Scientist: A phenylalanine on one strand of our target, a bacterial DUF1971 domain-containing protein, lies against the CDR3 loop of a nanobody binder.

The target is MTQDLVGCSLPDGLIATGSSPVFERGTLPAALQQEHSLAEGFWAVLHVLAGSVRFEDLQTGEIRRISAPGRQVICPLAPHRLIADGQFRCRIDFFKSPISEPG

The starting binder is EVQLVESGGGLVQPGGSLTLSCAASGSTSNINIMAWYRQAPGKKRELVAGINTGGRTKYMDSVKGRFTISRDNAKNSVYLQMNSLRAEDTAVYYCAAEEKFGLGNLIYWGQGTLVTVSS

Computed backbone of the complex, before any changes:
Amino acid sequence: MTQDLVGCSLPDGLIATGSSPVFERGTLPAALQQEHSLAEGFWAVLHVLAGSVRFEDLQTGEIRRISAPGRQVICPLAPHRLIADGQFRCRIDFFKSPISEPG
Amino acid sequence: EVQLVESGGGLVQPGGSLTLSCAASGSTSNINIMAWYRQAPGKKRELVAGINTGGRTKYMDSVKGRFTISRDNAKNSVYLQMNSLRAEDTAVYYCAAEEKFGLGNLIYWGQGTLVTVSS
């Protein structure tokens, strides 16, 4: 299941900056499990490789379960968190706008 | 984990002033930018002002000369002095702390404080 946030898609022309390690329930960083956003100029794609994880869109209050094979695009400034209440393997791919960092 | 607590919002007439305050607590050693964002109903959250640990500031154009951001690194606190307020400044103001997270940057948010500028 691959759904994007409302008004949130991965634009053309971003620079791929790399990927996280594969995370599991015991290794998922706490920062991703509290309310946060990507900074302006940064995008990510959460890939669920096995099992499922819940994604909470804190702008709308919607909670989605993303099951493998699934993905979620994460846009800048979109408040969200991951809810790790089951078994999963996931990876995050990171992207940036060409002009976002030298500012 | 980082927690941010804002205060200072309220109702004010056009031309008036407010000071917003925000204190950061928790794992703050990797935070290099603190900022104020605002969000009006139906609009995207936008950067109002930011400040790094060295004191370098950045402002959106419409607030330059009216708003001043400052930071107390010892208290992990950031302040926004808002002068000459206009109706267009009405929004929920969010304190934000930005840190590097691997290959991306994360923003932690406060709960927001409402500023209403109305006659």

Colleague: That is target F94, numbering each chain sequentially rather than by an antibody scheme. All structures and binding effects here are predictions, and experiments might show otherwise.

Scientist: Binder L106 rests against target H36. Would L106Y leave binding unaffected?

Colleague: No, predicted binding drops sharply. No reliable pose emerges, so we can only infer that tyrosine is too bulky or polar here. The starting binder remains our working design.

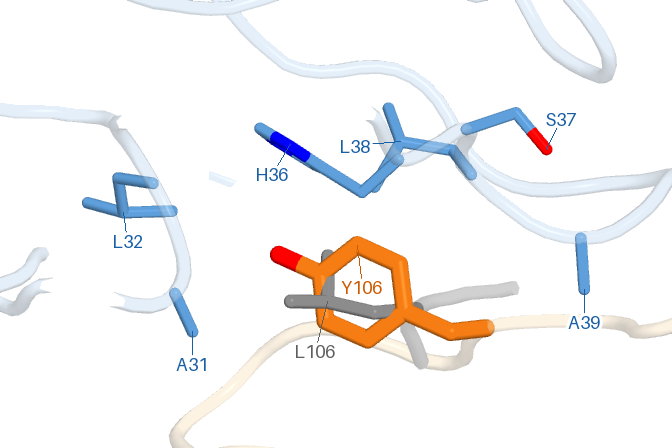
L106Y near target L32, H36 and L38, with the old side chain gray, the new one orange and target residues blue. Here and below, any dashes link polar atoms that lie close in one sampled model; only those that persist from model to model count as bonds in the text.

Scientist: Binder N105 touches target F42 and shares a backbone hydrogen bond with target A39. Would N105S strengthen binding?

Colleague: No, it is predicted to weaken. Those contacts persist, though binder E1 loses target Q34. Serine may be too short to cover the ring well.

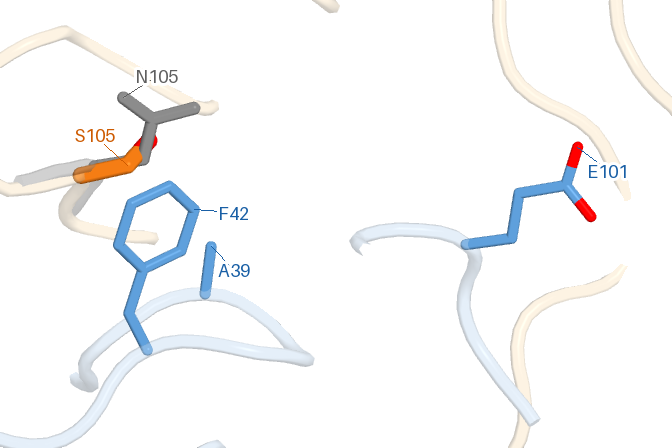
N105S beside target A39, F42 and E101.

Scientist: Binder F101 nestles against target P29, L32 and F94. Does F101V weaken binding?

Colleague: Yes, in the prediction, and the pose becomes uncertain. Valine probably cannot span that hydrophobic patch.

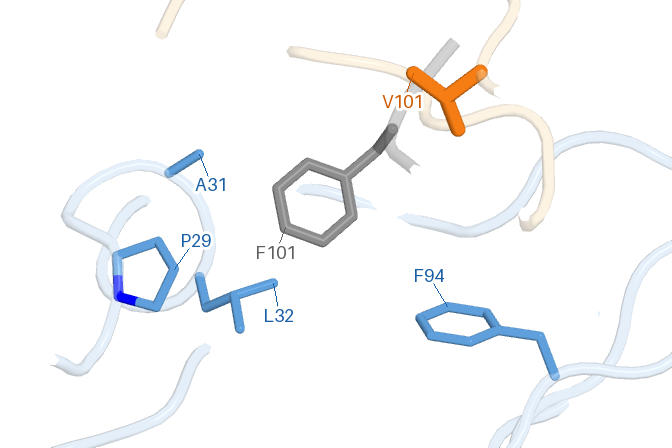
F101V among target P29, A31, L32 and F94.

Scientist: Binder L103 meets target T17, G18 and F94, with a backbone hydrogen bond to T17. Is L103M likely to be harmful?

Colleague: No, it is predicted to be about neutral. Methionine, similarly hydrophobic, keeps those contacts, though binder E1 loses target Q34. Leucine stays.

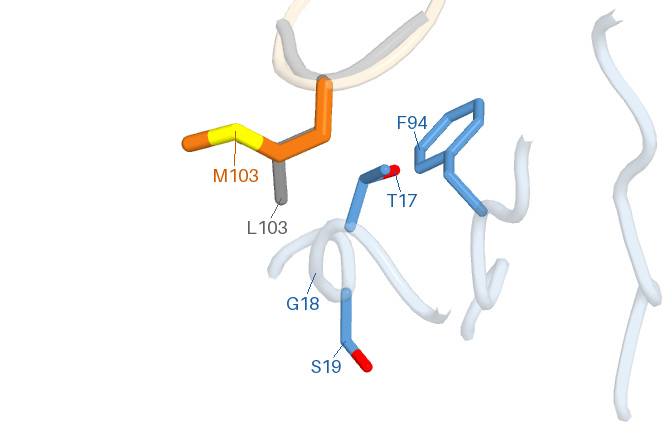
L103M beside target T17, G18 and F94.

Scientist: Binder G102 has no consistent target contact. Is it true that G102Y leaves binding unaffected?

Colleague: No, predicted binding rises. Tyrosine reaches target P21, F23 and F94, plausibly burying ring surfaces that glycine leaves exposed. G102Y joins the working design.

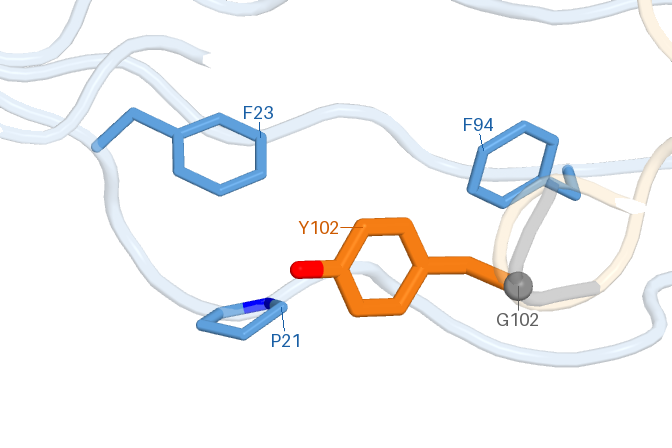
G102Y with target P21, F23 and F94.

Scientist: Binder E98 only grazes target A39. With E98D, would binding get stronger?

Colleague: No, it is expected to weaken. Aspartate also grazes A39, while binder Y108 loses target H36. The shorter side chain may alter how the loop sits.

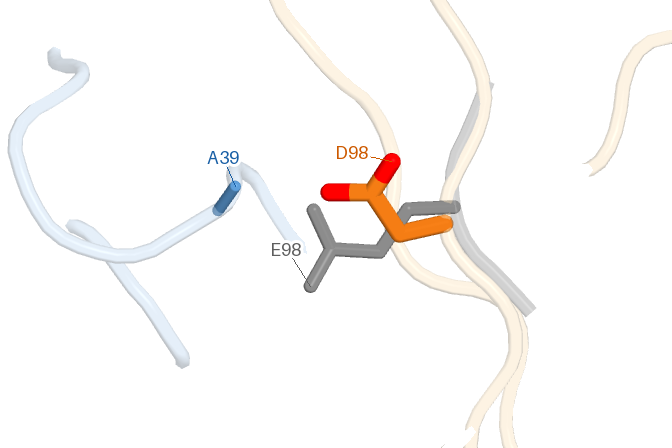
E98D near target A39.

Scientist: Back to binder L106, against target H36. Does L106F weaken binding?

Colleague: Yes, modelled binding falls. The ring adds target L32 and L38, and binder F101 gains target A31, but binder I107 loses target L38. Both aromatic replacements fare poorly, suggesting that a ring crowds this position even when it adds contacts.

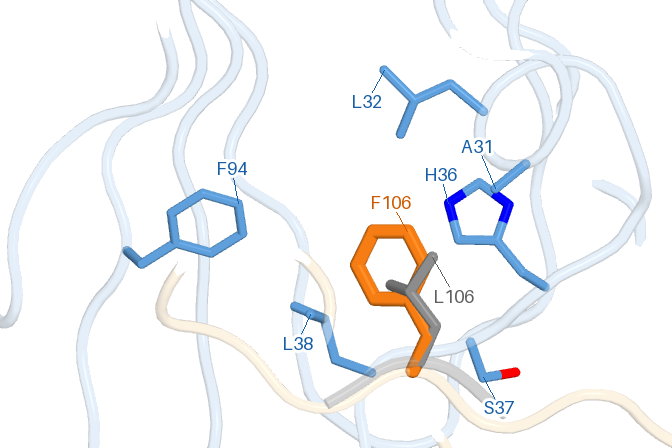
L106F among target L32, H36 and L38.

Scientist: Binder I107 pairs backbones with target S37 and leans on target L38 and A39. Is I107D likely to hurt?

Colleague: Yes, the predicted loss is large, with no dependable pose. Burying a charge against those nonpolar residues is probably costly.

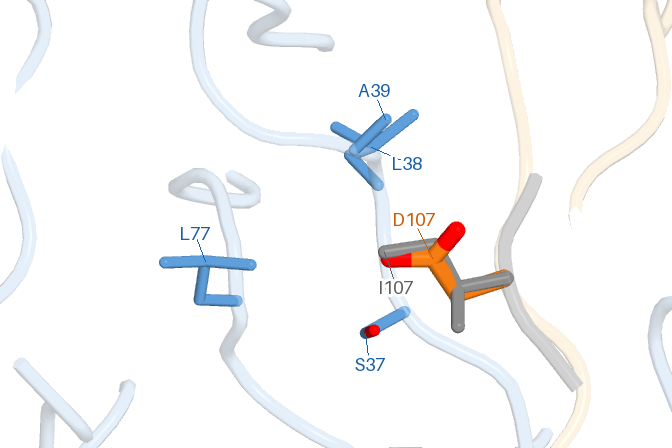
I107D near target S37, L38, A39 and L77.

Scientist: Binder N105 still has its backbone bond to target A39 and contact with target F42. Would N105Q leave binding unchanged?

Colleague: No, computed binding improves. Glutamine keeps both and also settles against A39, so its extra methylene may improve the fit while preserving the amide. The working design becomes G102Y/N105Q.

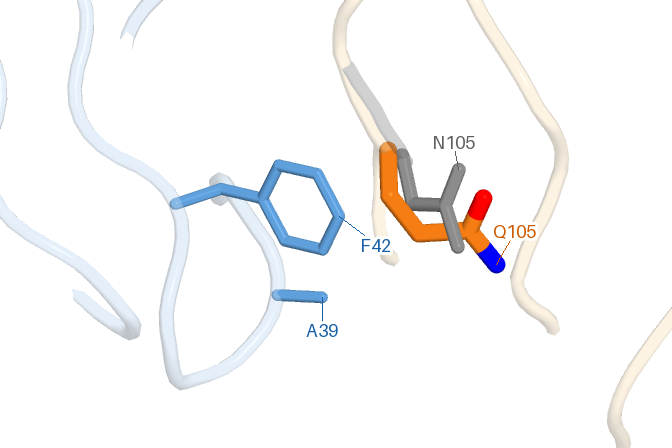
N105Q beside target A39 and F42.

Scientist: Binder Q105 now lies against target A39 and F42. Would Q105Y make binding stronger?

Colleague: No, the prediction is weaker. Tyrosine keeps the backbone bond and F42, but trades packing against A39 for target P102. Its rigid ring may fit less closely.

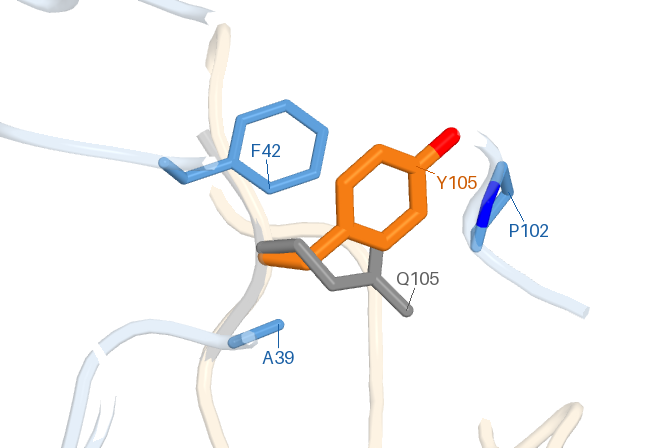
Q105Y with target A39, F42 and P102.

Scientist: Does Q105L, replacing that same glutamine against target A39 and F42, weaken binding?

Colleague: Yes, predicted binding falls steeply. Leucine keeps the same contacts, so they don't explain it. Perhaps the position needs a polar tip or tolerates leucine's shape poorly.

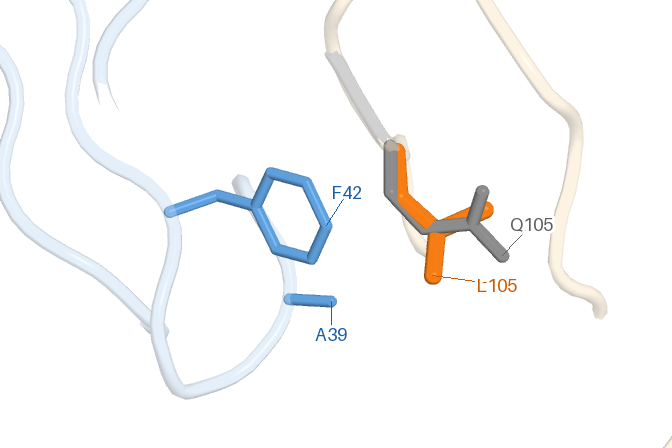
Q105L beside target A39 and F42.

Scientist: Is Q105R likely to harm binding at that same A39 and F42 patch of the target?

Colleague: Yes, a loss is predicted, again with unchanged contacts. Taken together, the mutants here suggest a preference for a neutral amide of glutamine's length. Q105 stays.

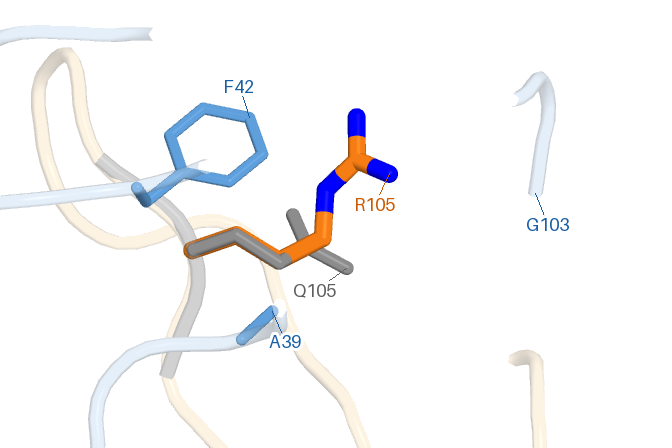
Q105R near target A39, F42 and G103.

Scientist: Binder I107 still lies along target S37, L38 and A39. With Q105 now in the binder, would I107D leave binding unaffected?

Colleague: No, predicted binding again drops sharply, and the pose is unreliable. The likely mismatch between a charge and a nonpolar surface remains.

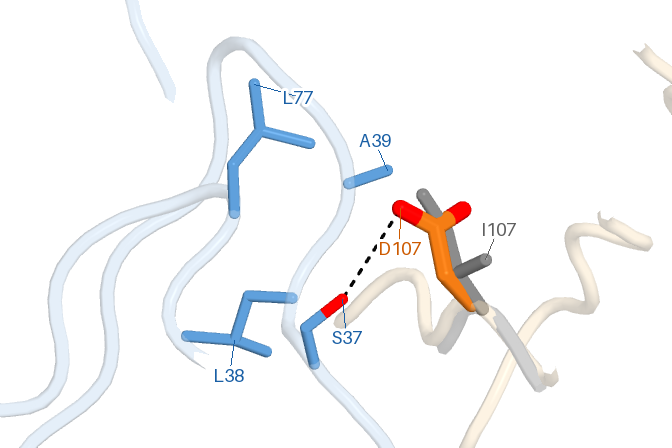
I107D with target S37, L38, A39 and L77.

Scientist: Binder N30, in CDR1, makes no lasting target contact. Would N30G strengthen binding?

Colleague: Yes, it is predicted to. Glycine makes no lasting contact either, so contacts offer no explanation, though it might ease the loop's backbone geometry. N30G enters the working design.

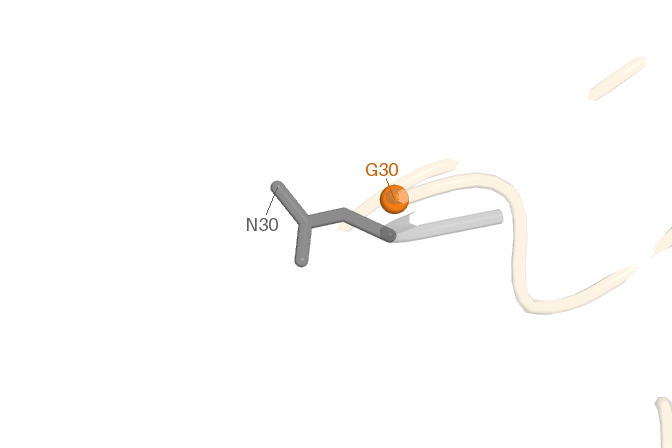
N30G, with no target residue close enough to draw.

Scientist: Binder G104 just brushes target F42 and F94. Does G104L weaken binding?

Colleague: No, modelled binding strengthens. Leucine presses against both rings, although binder F101 loses target F94 and binder L103 loses target G18. Filling that hydrophobic space probably outweighs those losses. G104L is kept.

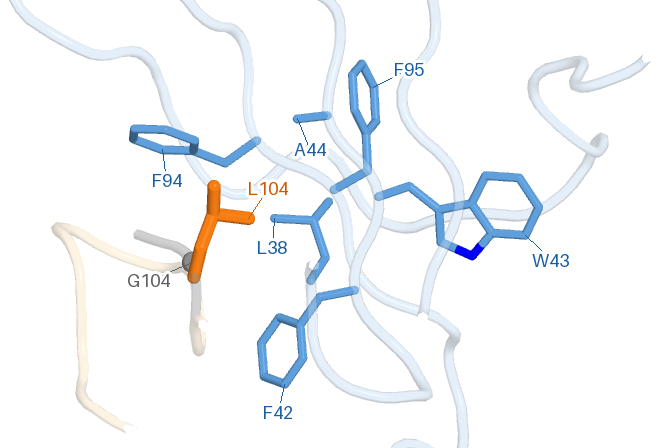
G104L among target L38, F42, W43 and F94.

Scientist: Binder E98 still only skims target A39. Is E98Y likely to be harmful?

Colleague: Yes, predicted binding weakens, even though tyrosine makes fuller contact with A39. Since aspartate also loses, glutamate's length and charge together may support the loop. E98 stays.

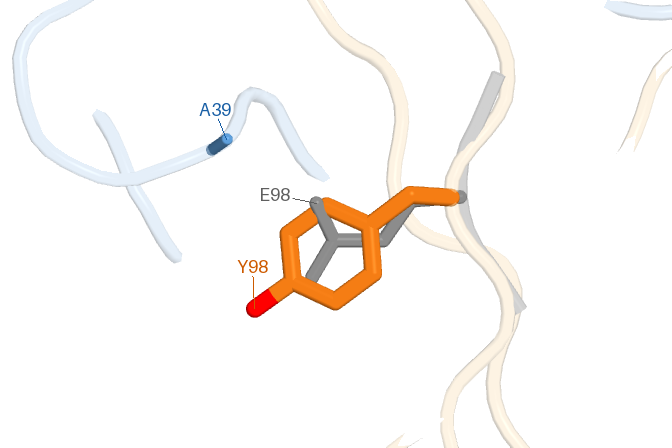
E98Y beside target A39.

Scientist: Which mutant ranks best overall?

Colleague: N30G/G102Y/G104L/N105Q, which is predicted to bind far better than the start and has a confidently modelled interface.

Its sequence is EVQLVESGGGLVQPGGSLTLSCAASGSTSGINIMAWYRQAPGKKRELVAGINTGGRTKYMDSVKGRFTISRDNAKNSVYLQMNSLRAEDTAVYYCAAEEKFYLLQLIYWGQGTLVTVSS

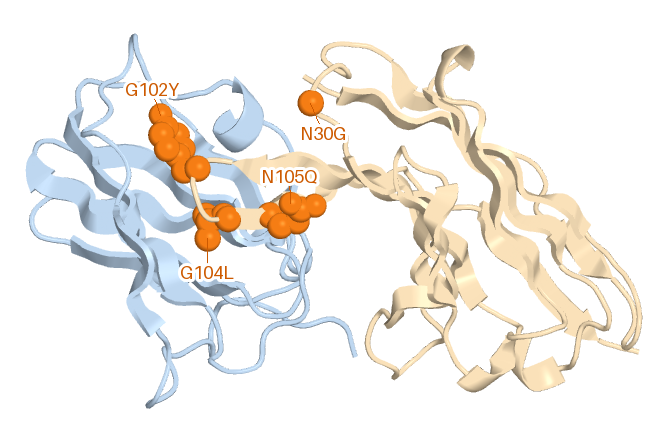
The whole final complex, with the target pale blue, the binder pale orange and side chains that differ from the start as orange spheres.

Scientist: So what does this target want from a binder?

Colleague: The predictions favor a CDR3 that covers its hydrophobic surface and pairs with its backbone. Aromatic side chains suit binder positions 101 and 102, with F101 against target P29 and L32, and Y102 against target P21, F23 and F94. Leucine or methionine serves at binder 103, beside target T17 and F94, while leucine at 104 bridges target F42 and F94.

Binder Q105 and I107 supply backbone hydrogen bonds to target A39 and S37, respectively, with binder L106 between them on target H36. Binder V2, Y108 and W109 extend the interface along target Q34 to S37, though no mutant tests them. Away from the main contacts, the predictions favor glycine at binder 30 and glutamate at 98.

On the binder, they argue against shrinking F101 to valine, putting a ring at 106, placing aspartate at 107, or giving up the amide at 105, especially for leucine. Extra bulk is favored where glycine leaves the target's aromatic rings uncovered, but added contact alone does not ensure better predicted binding.